Researcher: The target is a bacterial aldo/keto reductase: MPGERGYFDQVMAETYPALDELCQQKVIKALGLGMNQWQMLADFARAGDFDAFLLAGRYTLLEQESLRELLPLCLEKGVRIVNGGPYNSGILATGAVEGAYYNYAPAAEDVLEKVRRIEAVCARHEVPLSAAALQFPFGHPAVATVIPGARTVAEVSANVDCLARAIPADYWAELKQEGLIDAEAPTP

The starting minibinder is: MDDLDFSDLDDGYIFVIIEIDDDGSFKIYIFAINPDTGEVGAVEFDNVSDALEFLKRLEERRNR

The predicted pose of the binder on its target:
Amino acid sequence: MPGERGYFDQVMAETYPALDELCQQKVIKALGLGMNQWQMLADFARAGDFDAFLLAGRYTLLEQESLRELLPLCLEKGVRIVNGGPYNSGILATGAVEGAYYNYAPAAEDVLEKVRRIEAVCARHEVPLSAAALQFPFGHPAVATVIPGARTVAEVSANVDCLARAIPADYWAELKQEGLIDAEAPTP
Amino acid sequence: MDDLDFSDLDDGYIFVIIEIDDDGSFKIYIFAINPDTGEVGAVEFDNVSDALEFLKRLEERRNR
Repeated sequence: MPGERGYFDQVMAETYPALDELCQQKVIKALGLGMNQWQMLADFARAGDFDAFLLAGRYTLLEQESLRELLPLCLEKGVRIVNGGPYNSGILATGAVEGAYYNYAPAAEDVLEKVRRIEAVCARHEVPLSAAALQFPFGHPAVATVIPGARTVAEVSANVDCLARAIPADYWAELKQEGLIDAEAPTP
Repeated sequence: MDDLDFSDLDDGYIFVIIEIDDDGSFKIYIFAINPDTGEVGAVEFDNVSDALEFLKRLEERRNR
């Protein structure tokens, strides 16, 4: 696609060589690239030597397509994932409430139904949805850290509490048995 | 609040992130991190030429 491929070509032709040379000269300690299109991140991983990728909203309880290409490639190439947007615009923090947002838009009914099914598993295991959403990406060995974003002290405190929750292995196993997350997804 | 003054972080580790948003907007972020104190400075550019000029001037200061 000219628009997407055009940015890839521009970065690899102009930006990357200049910055990579500075990495080789030890001026730059590490070089990373951030975008939400995991498919193009996989193309970048094949084309250059990056130290980290910022991936937002594309490896979550609801979205795991990156398991098939990007994440294994990152492991192979030694690229570390900084995972953002684990709540998918909020729906994985609030649950399937009226007006919930998924991917920067009001959530469609099929997404709401899937979240309700995940919430049911959460209830059976006494696991808060937000805790599961925040912890899930850490299960993948390519993920170095998770950045949920926070605008207030209360949101920071809530994220810390979510990370501190112990989540039983049976919770993750039930999500896989129900087909709610990919059976191949590594879990915490 | 942007920390646009890197002078106190001239000895810091430099990390560069290329960010491409969904609408195709492009930014280069340069971070300087003091490994002893954890202090972080950050600056952003809308193009590679300005970012490279900044990095070259930083390297010249470090070599004085």

Modeller: Every structure and binding effect discussed here is a computational prediction, not a measurement.

Researcher: The first variant combines I14Y and I20L. Is that a gain, a loss or neutral for binding?

Modeller: A large predicted loss. Both residues sit in the binder's first strand. Ile14 packs against target Ile28 and makes a backbone hydrogen bond to Lys29, while Ile20 bonds to the backbone of target Gly34 and packs against Met35 and Phe44. The variant has no reliable bound pose. Isoleucine, branched at its beta carbon, favors strands, so losing it may weaken this pairing, but neither mutation can be blamed alone. The starting design remains the reference.

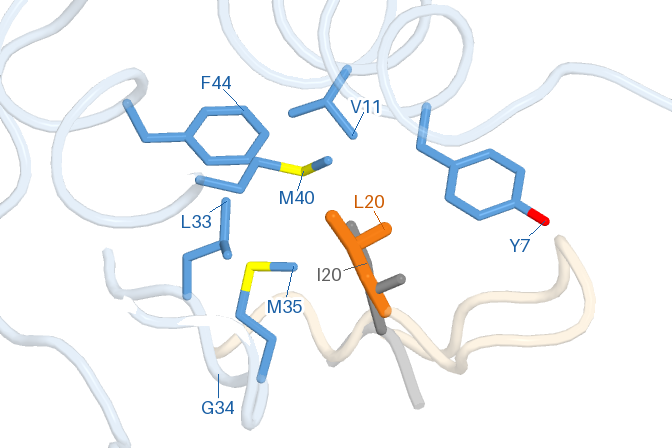
I20L, with the old side chain gray, the new one orange, and target residues including Leu33, Gly34, Met35 and Phe44 blue. Here and below, any dashes link polar atoms that lie close in one sampled model; the description keeps to bonds found in a majority of the models.

Researcher: Do F15Y and I17L compromise binding relative to the reference?

Modeller: No, they are predicted to improve it. In the first strand, Tyr15 lies against target Lys29 and Ala30, as phenylalanine did. Leu17 keeps target Gly32 and trades Leu54 for Leu33, while binder Asp22 loses its hydrogen bond to target Asn36. Leucine may fit the target's strand better, though these shifts don't clearly explain the gain. The variant becomes the reference.

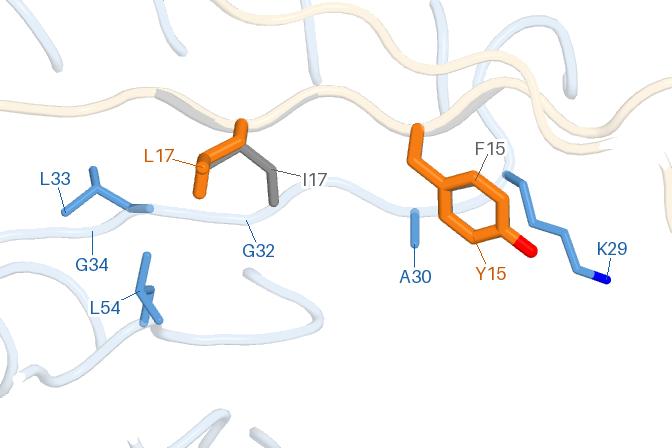
I17L and F15Y beside target Lys29, Ala30, Gly32, Leu33 and Leu54.

Researcher: With I14L, E19A and D22E, is binding better, worse or the same?

Modeller: Worse, in the prediction. Leu14 keeps the isoleucine's contacts, and Ala19 only grazes target Gly34, as glutamate did. In the binder's loop, the longer Glu22 hydrogen-bonds to target Asn36 and forms a salt bridge with Arg58. Binder Ile18 and Phe26 also gain packing. These additions don't account for a loss, and the mutations are dropped.

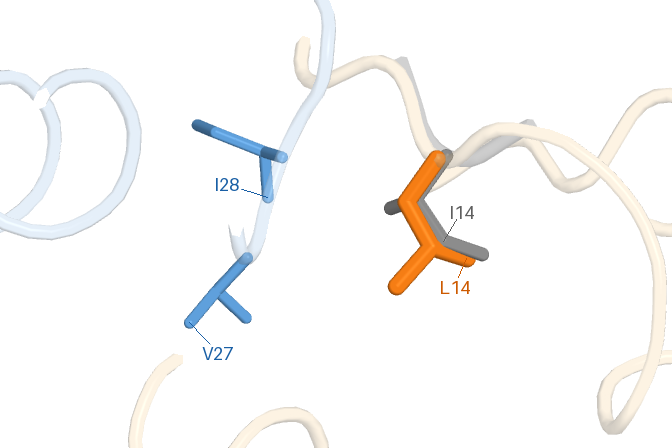
I14L near target Val27 and Ile28.

Researcher: How would you label I28L in the binder: gain, loss or neutral?

Modeller: Neutral, as modelled. This second-strand residue only brushes target Thr15, and leucine brushes Leu19 as well. Elsewhere, binder Ile20 loses its packing against target Phe44. Such a marginal position seems to accept either isomer, and the reference keeps isoleucine.

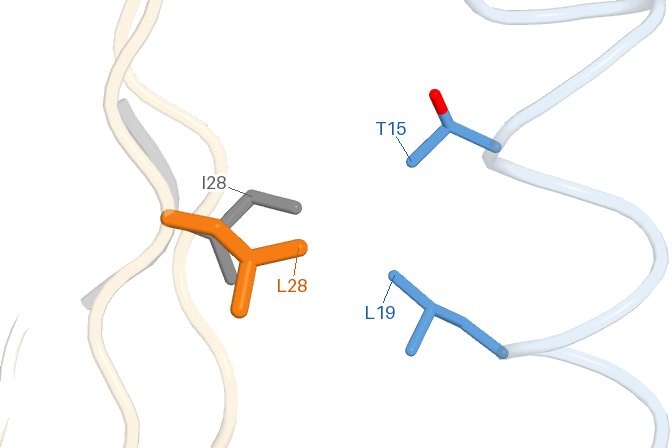
Binder I28L near target Thr15 and Leu19.

Researcher: Does pairing Y15W with E19Q weaken binding?

Modeller: No, it is predicted to roughly match the reference. Trp15 keeps target Ala30 but loses Lys29. Gln19 packs against target Gly34 and hydrogen-bonds to its backbone, where glutamate hardly made contact. The changes may offset each other, or both may matter little. Neither is kept.

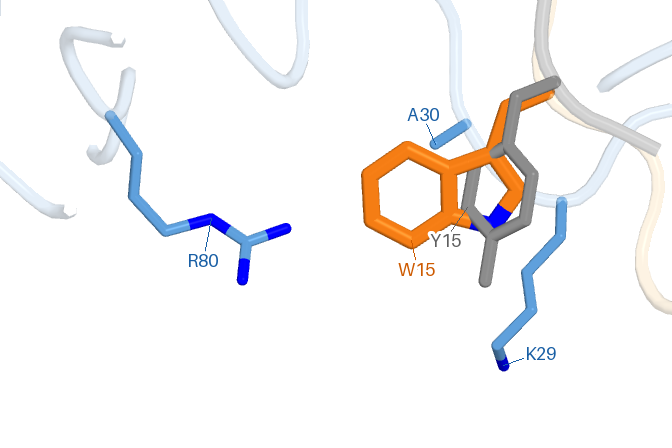
Y15W with target Lys29, Ala30 and Arg80.

Researcher: Is I18E better than the reference, worse or the same?

Modeller: Far worse by prediction, with no credible bound pose. Ile18, in the binder's first strand, packs against target Thr15, Leu19, Leu31 and Leu33, while its backbone bonds to Gly32 and Gly34. Glutamate would bury a charge in that largely hydrophobic patch and give up isoleucine's close fit. Ile18 stays.

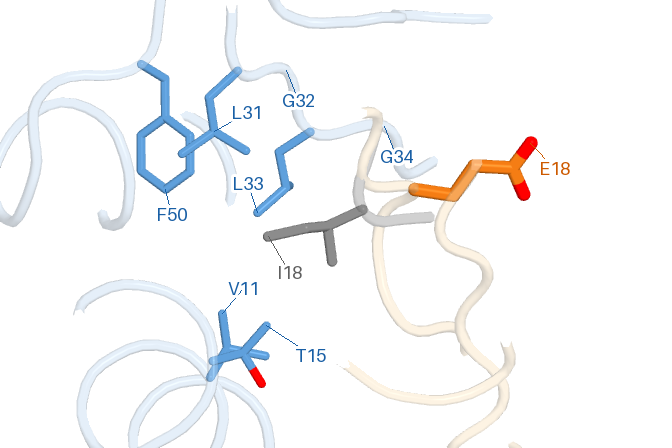
I18E overlaid on the reference's pose, near target Val11, Thr15, Leu31, Leu33 and Phe50.

Researcher: And I18A: gain, loss or neutral?

Modeller: A large computed loss, again without a dependable pose. Alanine is uncharged and can still make backbone hydrogen bonds, but its methyl group is too short to fill the space among the target's leucines. That suggests the position needs hydrophobic bulk as well. The reference stands.

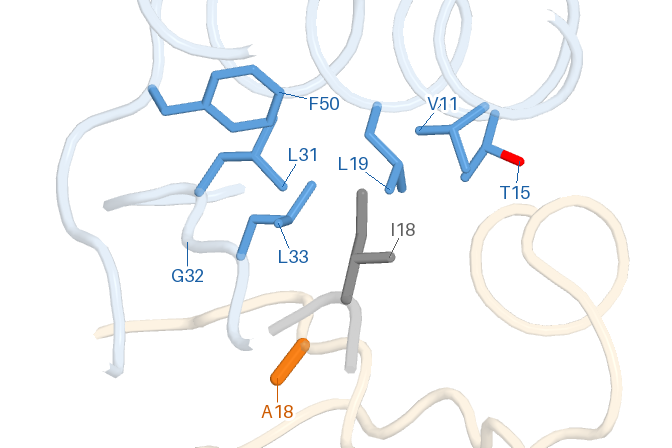
I18A overlaid on the reference's pose, near target Thr15, Leu19, Leu31 and Leu33.

Researcher: Does Y15V cost any binding?

Modeller: No, the prediction is about level. Valine keeps target Ala30 and loses Lys29, and binder Asp22 regains its hydrogen bond to target Asn36. An aromatic ring appears unnecessary here, though the reference retains Tyr15.

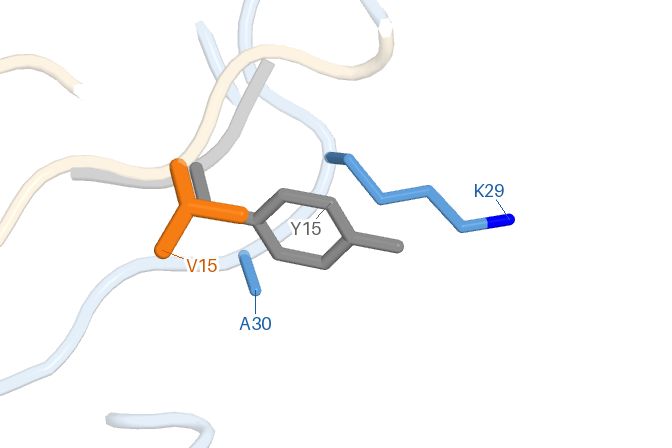
Y15V beside target Lys29 and Ala30.

Researcher: Where does I14K with F26D fall: better, worse or the same?

Modeller: Much worse in the model, which gives no trustworthy pose. Binder Ile14 lies against target Ile28, and Phe26, in the second strand, lightly touches the target's helix at Gln10 and Thr15. Both mutations replace a hydrophobic side chain with a charged one, which could disturb the interface or the binder's own sheet. Their effects can't be separated, and both are discarded.

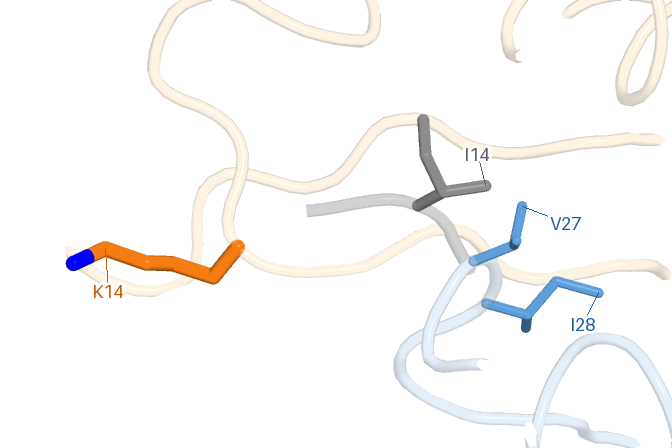
I14K overlaid on the reference's pose, near target Val27 and Ile28.

Researcher: Is V48L a gain, a loss or neutral?

Modeller: A predicted gain. This residue sits on the binder's helix and packs against target Thr15 both before and after. Binder Ile18 now also reaches target Val11, and Asp22 packs against and hydrogen-bonds to target Asn36. The longer leucine may fill the gap between the helices better and settle the binder more snugly. This is the new reference.

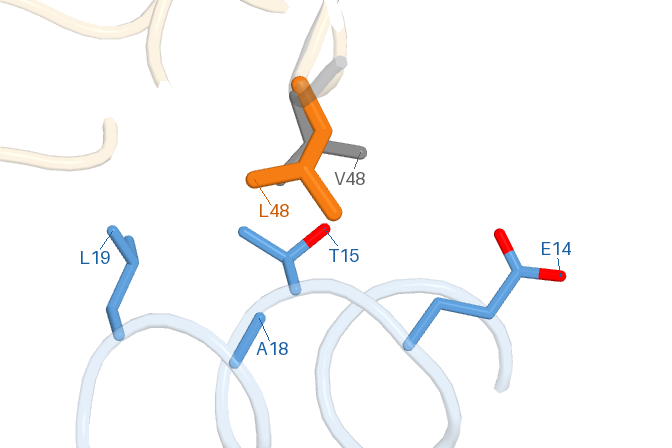
V48L facing target Glu14, Thr15, Ala18 and Leu19.

Researcher: Do D8G, F26I and D46S together compromise binding?

Modeller: No, the model has them improving it. In the reference, Phe26 packs against target Tyr7, and Ile26 extends that to Gln10 and Val11. Binder Ile20 gains target Leu33, although Asp22 loses its packing on Asn36 and Gly24 its backbone hydrogen bond to Tyr7. Positions 8 and 46 lie in binder loops with no lasting target contact. Isoleucine's fit against the target's helix is a plausible cause, but removing the negative charges could also contribute. All three enter the reference.

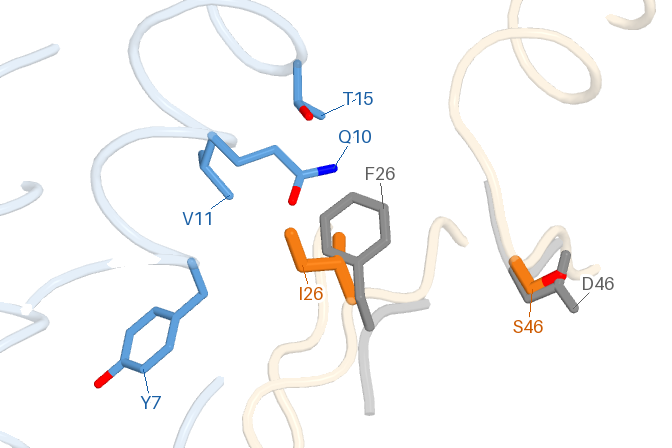
The variant with F26I and D46S, shown near target Tyr7, Gln10, Val11 and Thr15.

Researcher: Is V16I with I18Y better, worse or the same?

Modeller: Far worse computationally, with no convincing pose. Binder Val16 packs against target Leu19, Ile28 and Leu31, and its backbone bonds to Ala30 and Gly32. Ile18 fills the adjoining space on the same face of the strand. Enlarging both probably crowds that face and pushes the paired strands apart, and tyrosine also brings a hydroxyl into hydrophobic surroundings. Neither is adopted.

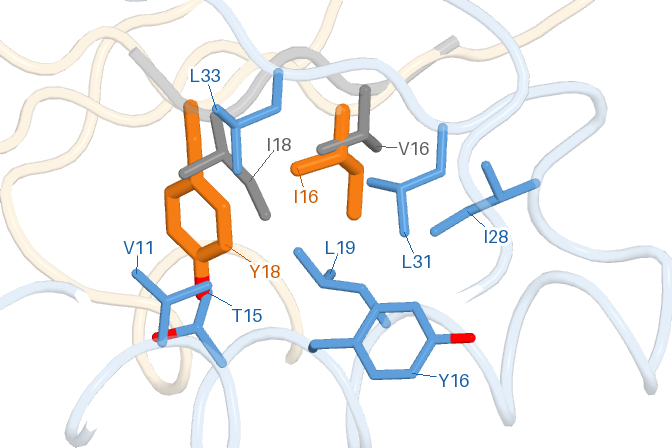
I18Y and V16I overlaid on the reference's pose, near target Val11, Thr15, Leu19, Ile28, Leu31 and Leu33.

Researcher: What label goes on I14V, A42V and E59Y together?

Modeller: A loss, as predicted. Val14 keeps the backbone hydrogen bond to target Lys29. Position 42, in the binder's third strand, makes no persistent target contact either way. On the binder's helix, Tyr59 rests on target Val27, as glutamate did. The contacts leave the loss unexplained, and the reference is unchanged.

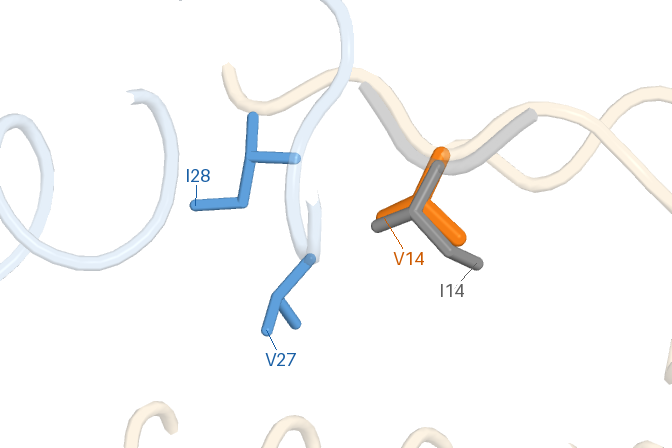
I14V near target Val27 and Ile28.

Researcher: Does combining E19M, L55I and E59Y hurt binding?

Modeller: No, it is expected to bind about as well as the reference. Met19 packs against target Gly34 and Leu54. On the binder's helix, Ile55 turns light contact with target Leu22 and Ile28 into firmer packing, and Tyr59 again lies on Val27. The added hydrophobic contact brings no clear benefit, so these aren't carried forward.

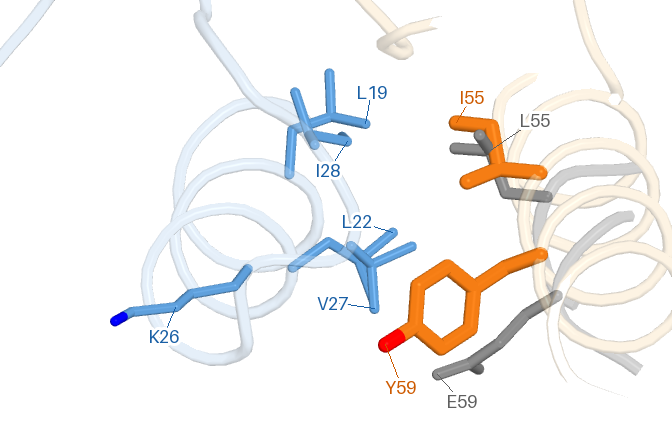
L55I and E59Y near target Leu19, Leu22, Lys26, Val27 and Ile28.

Researcher: With L17S and E59W, is binding better, worse or the same?

Modeller: About the same, in the prediction. The small, polar Ser17 only skims target Gly32, Leu33 and Gly34, losing leucine's packing. Trp59 covers target Lys26 as well as Val27. Tryptophan may compensate, or position 17 may simply be forgiving. The reference stays.

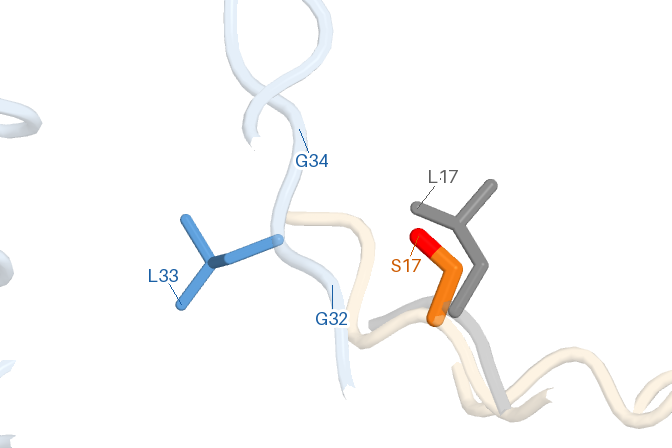
L17S beside target Gly32, Leu33 and Gly34.

Researcher: Would you call V16F with I18F a gain, a loss or neutral?

Modeller: A large predicted loss, with no reliable pose. Phenylalanine preserves the hydrophobic character of binder Val16 and Ile18, but the rigid rings are probably too bulky for the space around target Leu19, Leu31 and Leu33. Either or both could be responsible, and both are dropped.

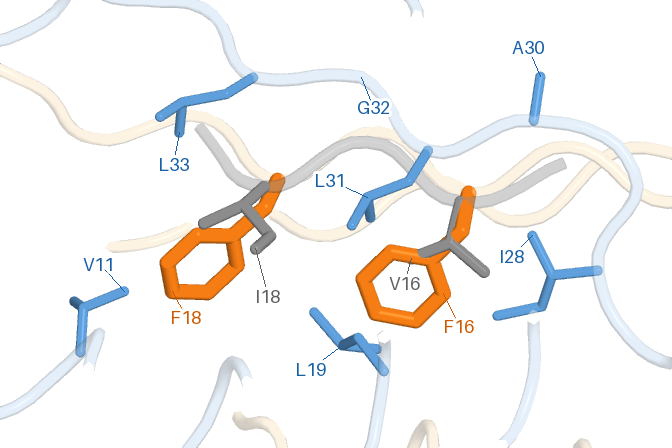
I18F and V16F overlaid on the reference's pose, near target Val11, Leu19, Ile28, Leu31 and Leu33.

Researcher: Which design is best overall?

Modeller: The one carrying D8G, F15Y, I17L, F26I, D46S and V48L. It has a confidently modelled interface and is predicted to bind far better than the start: MDDLDFSGLDDGYIYVLIEIDDDGSIKIYIFAINPDTGEVGAVEFSNLSDALEFLKRLEERRNR

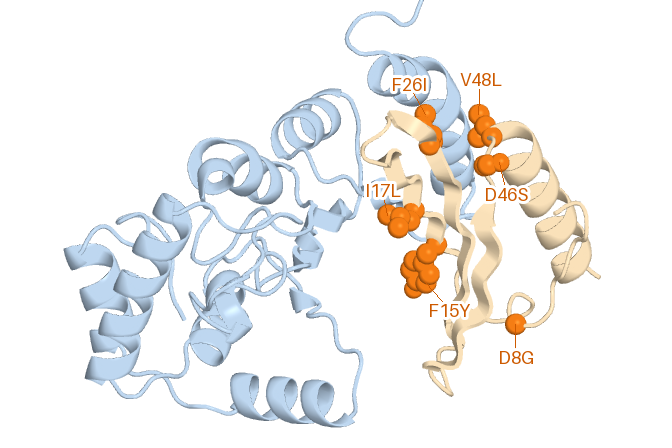
The whole final complex, with the target pale blue, the binder pale orange and the side chains that differ from the start as orange spheres.

Researcher: So what does this target want from a binder?

Modeller: The predictions favor a strand, binder residues 14 to 20, that pairs backbone to backbone with target Lys29 through Gly34. Binder Val16, Ile18 and Ile20 supply compact, branched hydrophobic side chains against target Leu19, Leu31, Leu33 and Phe44. The evidence is clearest for Ile18, where a charge or a much smaller side chain is enough to lose the pose. Enlarging positions 16 and 18 together also loses it. Ile14 is worth keeping, since every variant replacing it fares worse, though always alongside other mutations.

Around that strand, the predictions favor aliphatic packing against the target's helix: binder Leu48 on target Glu14, Thr15 and Ala18, and, less certainly, binder Ile26 on target Tyr7, Gln10 and Val11. Binder positions 15, 17, 19, 28, 55 and 59 look more tolerant, and extra contacts there don't reliably help. Above all, avoid charges, cavities and bulky rings on the strand's buried face.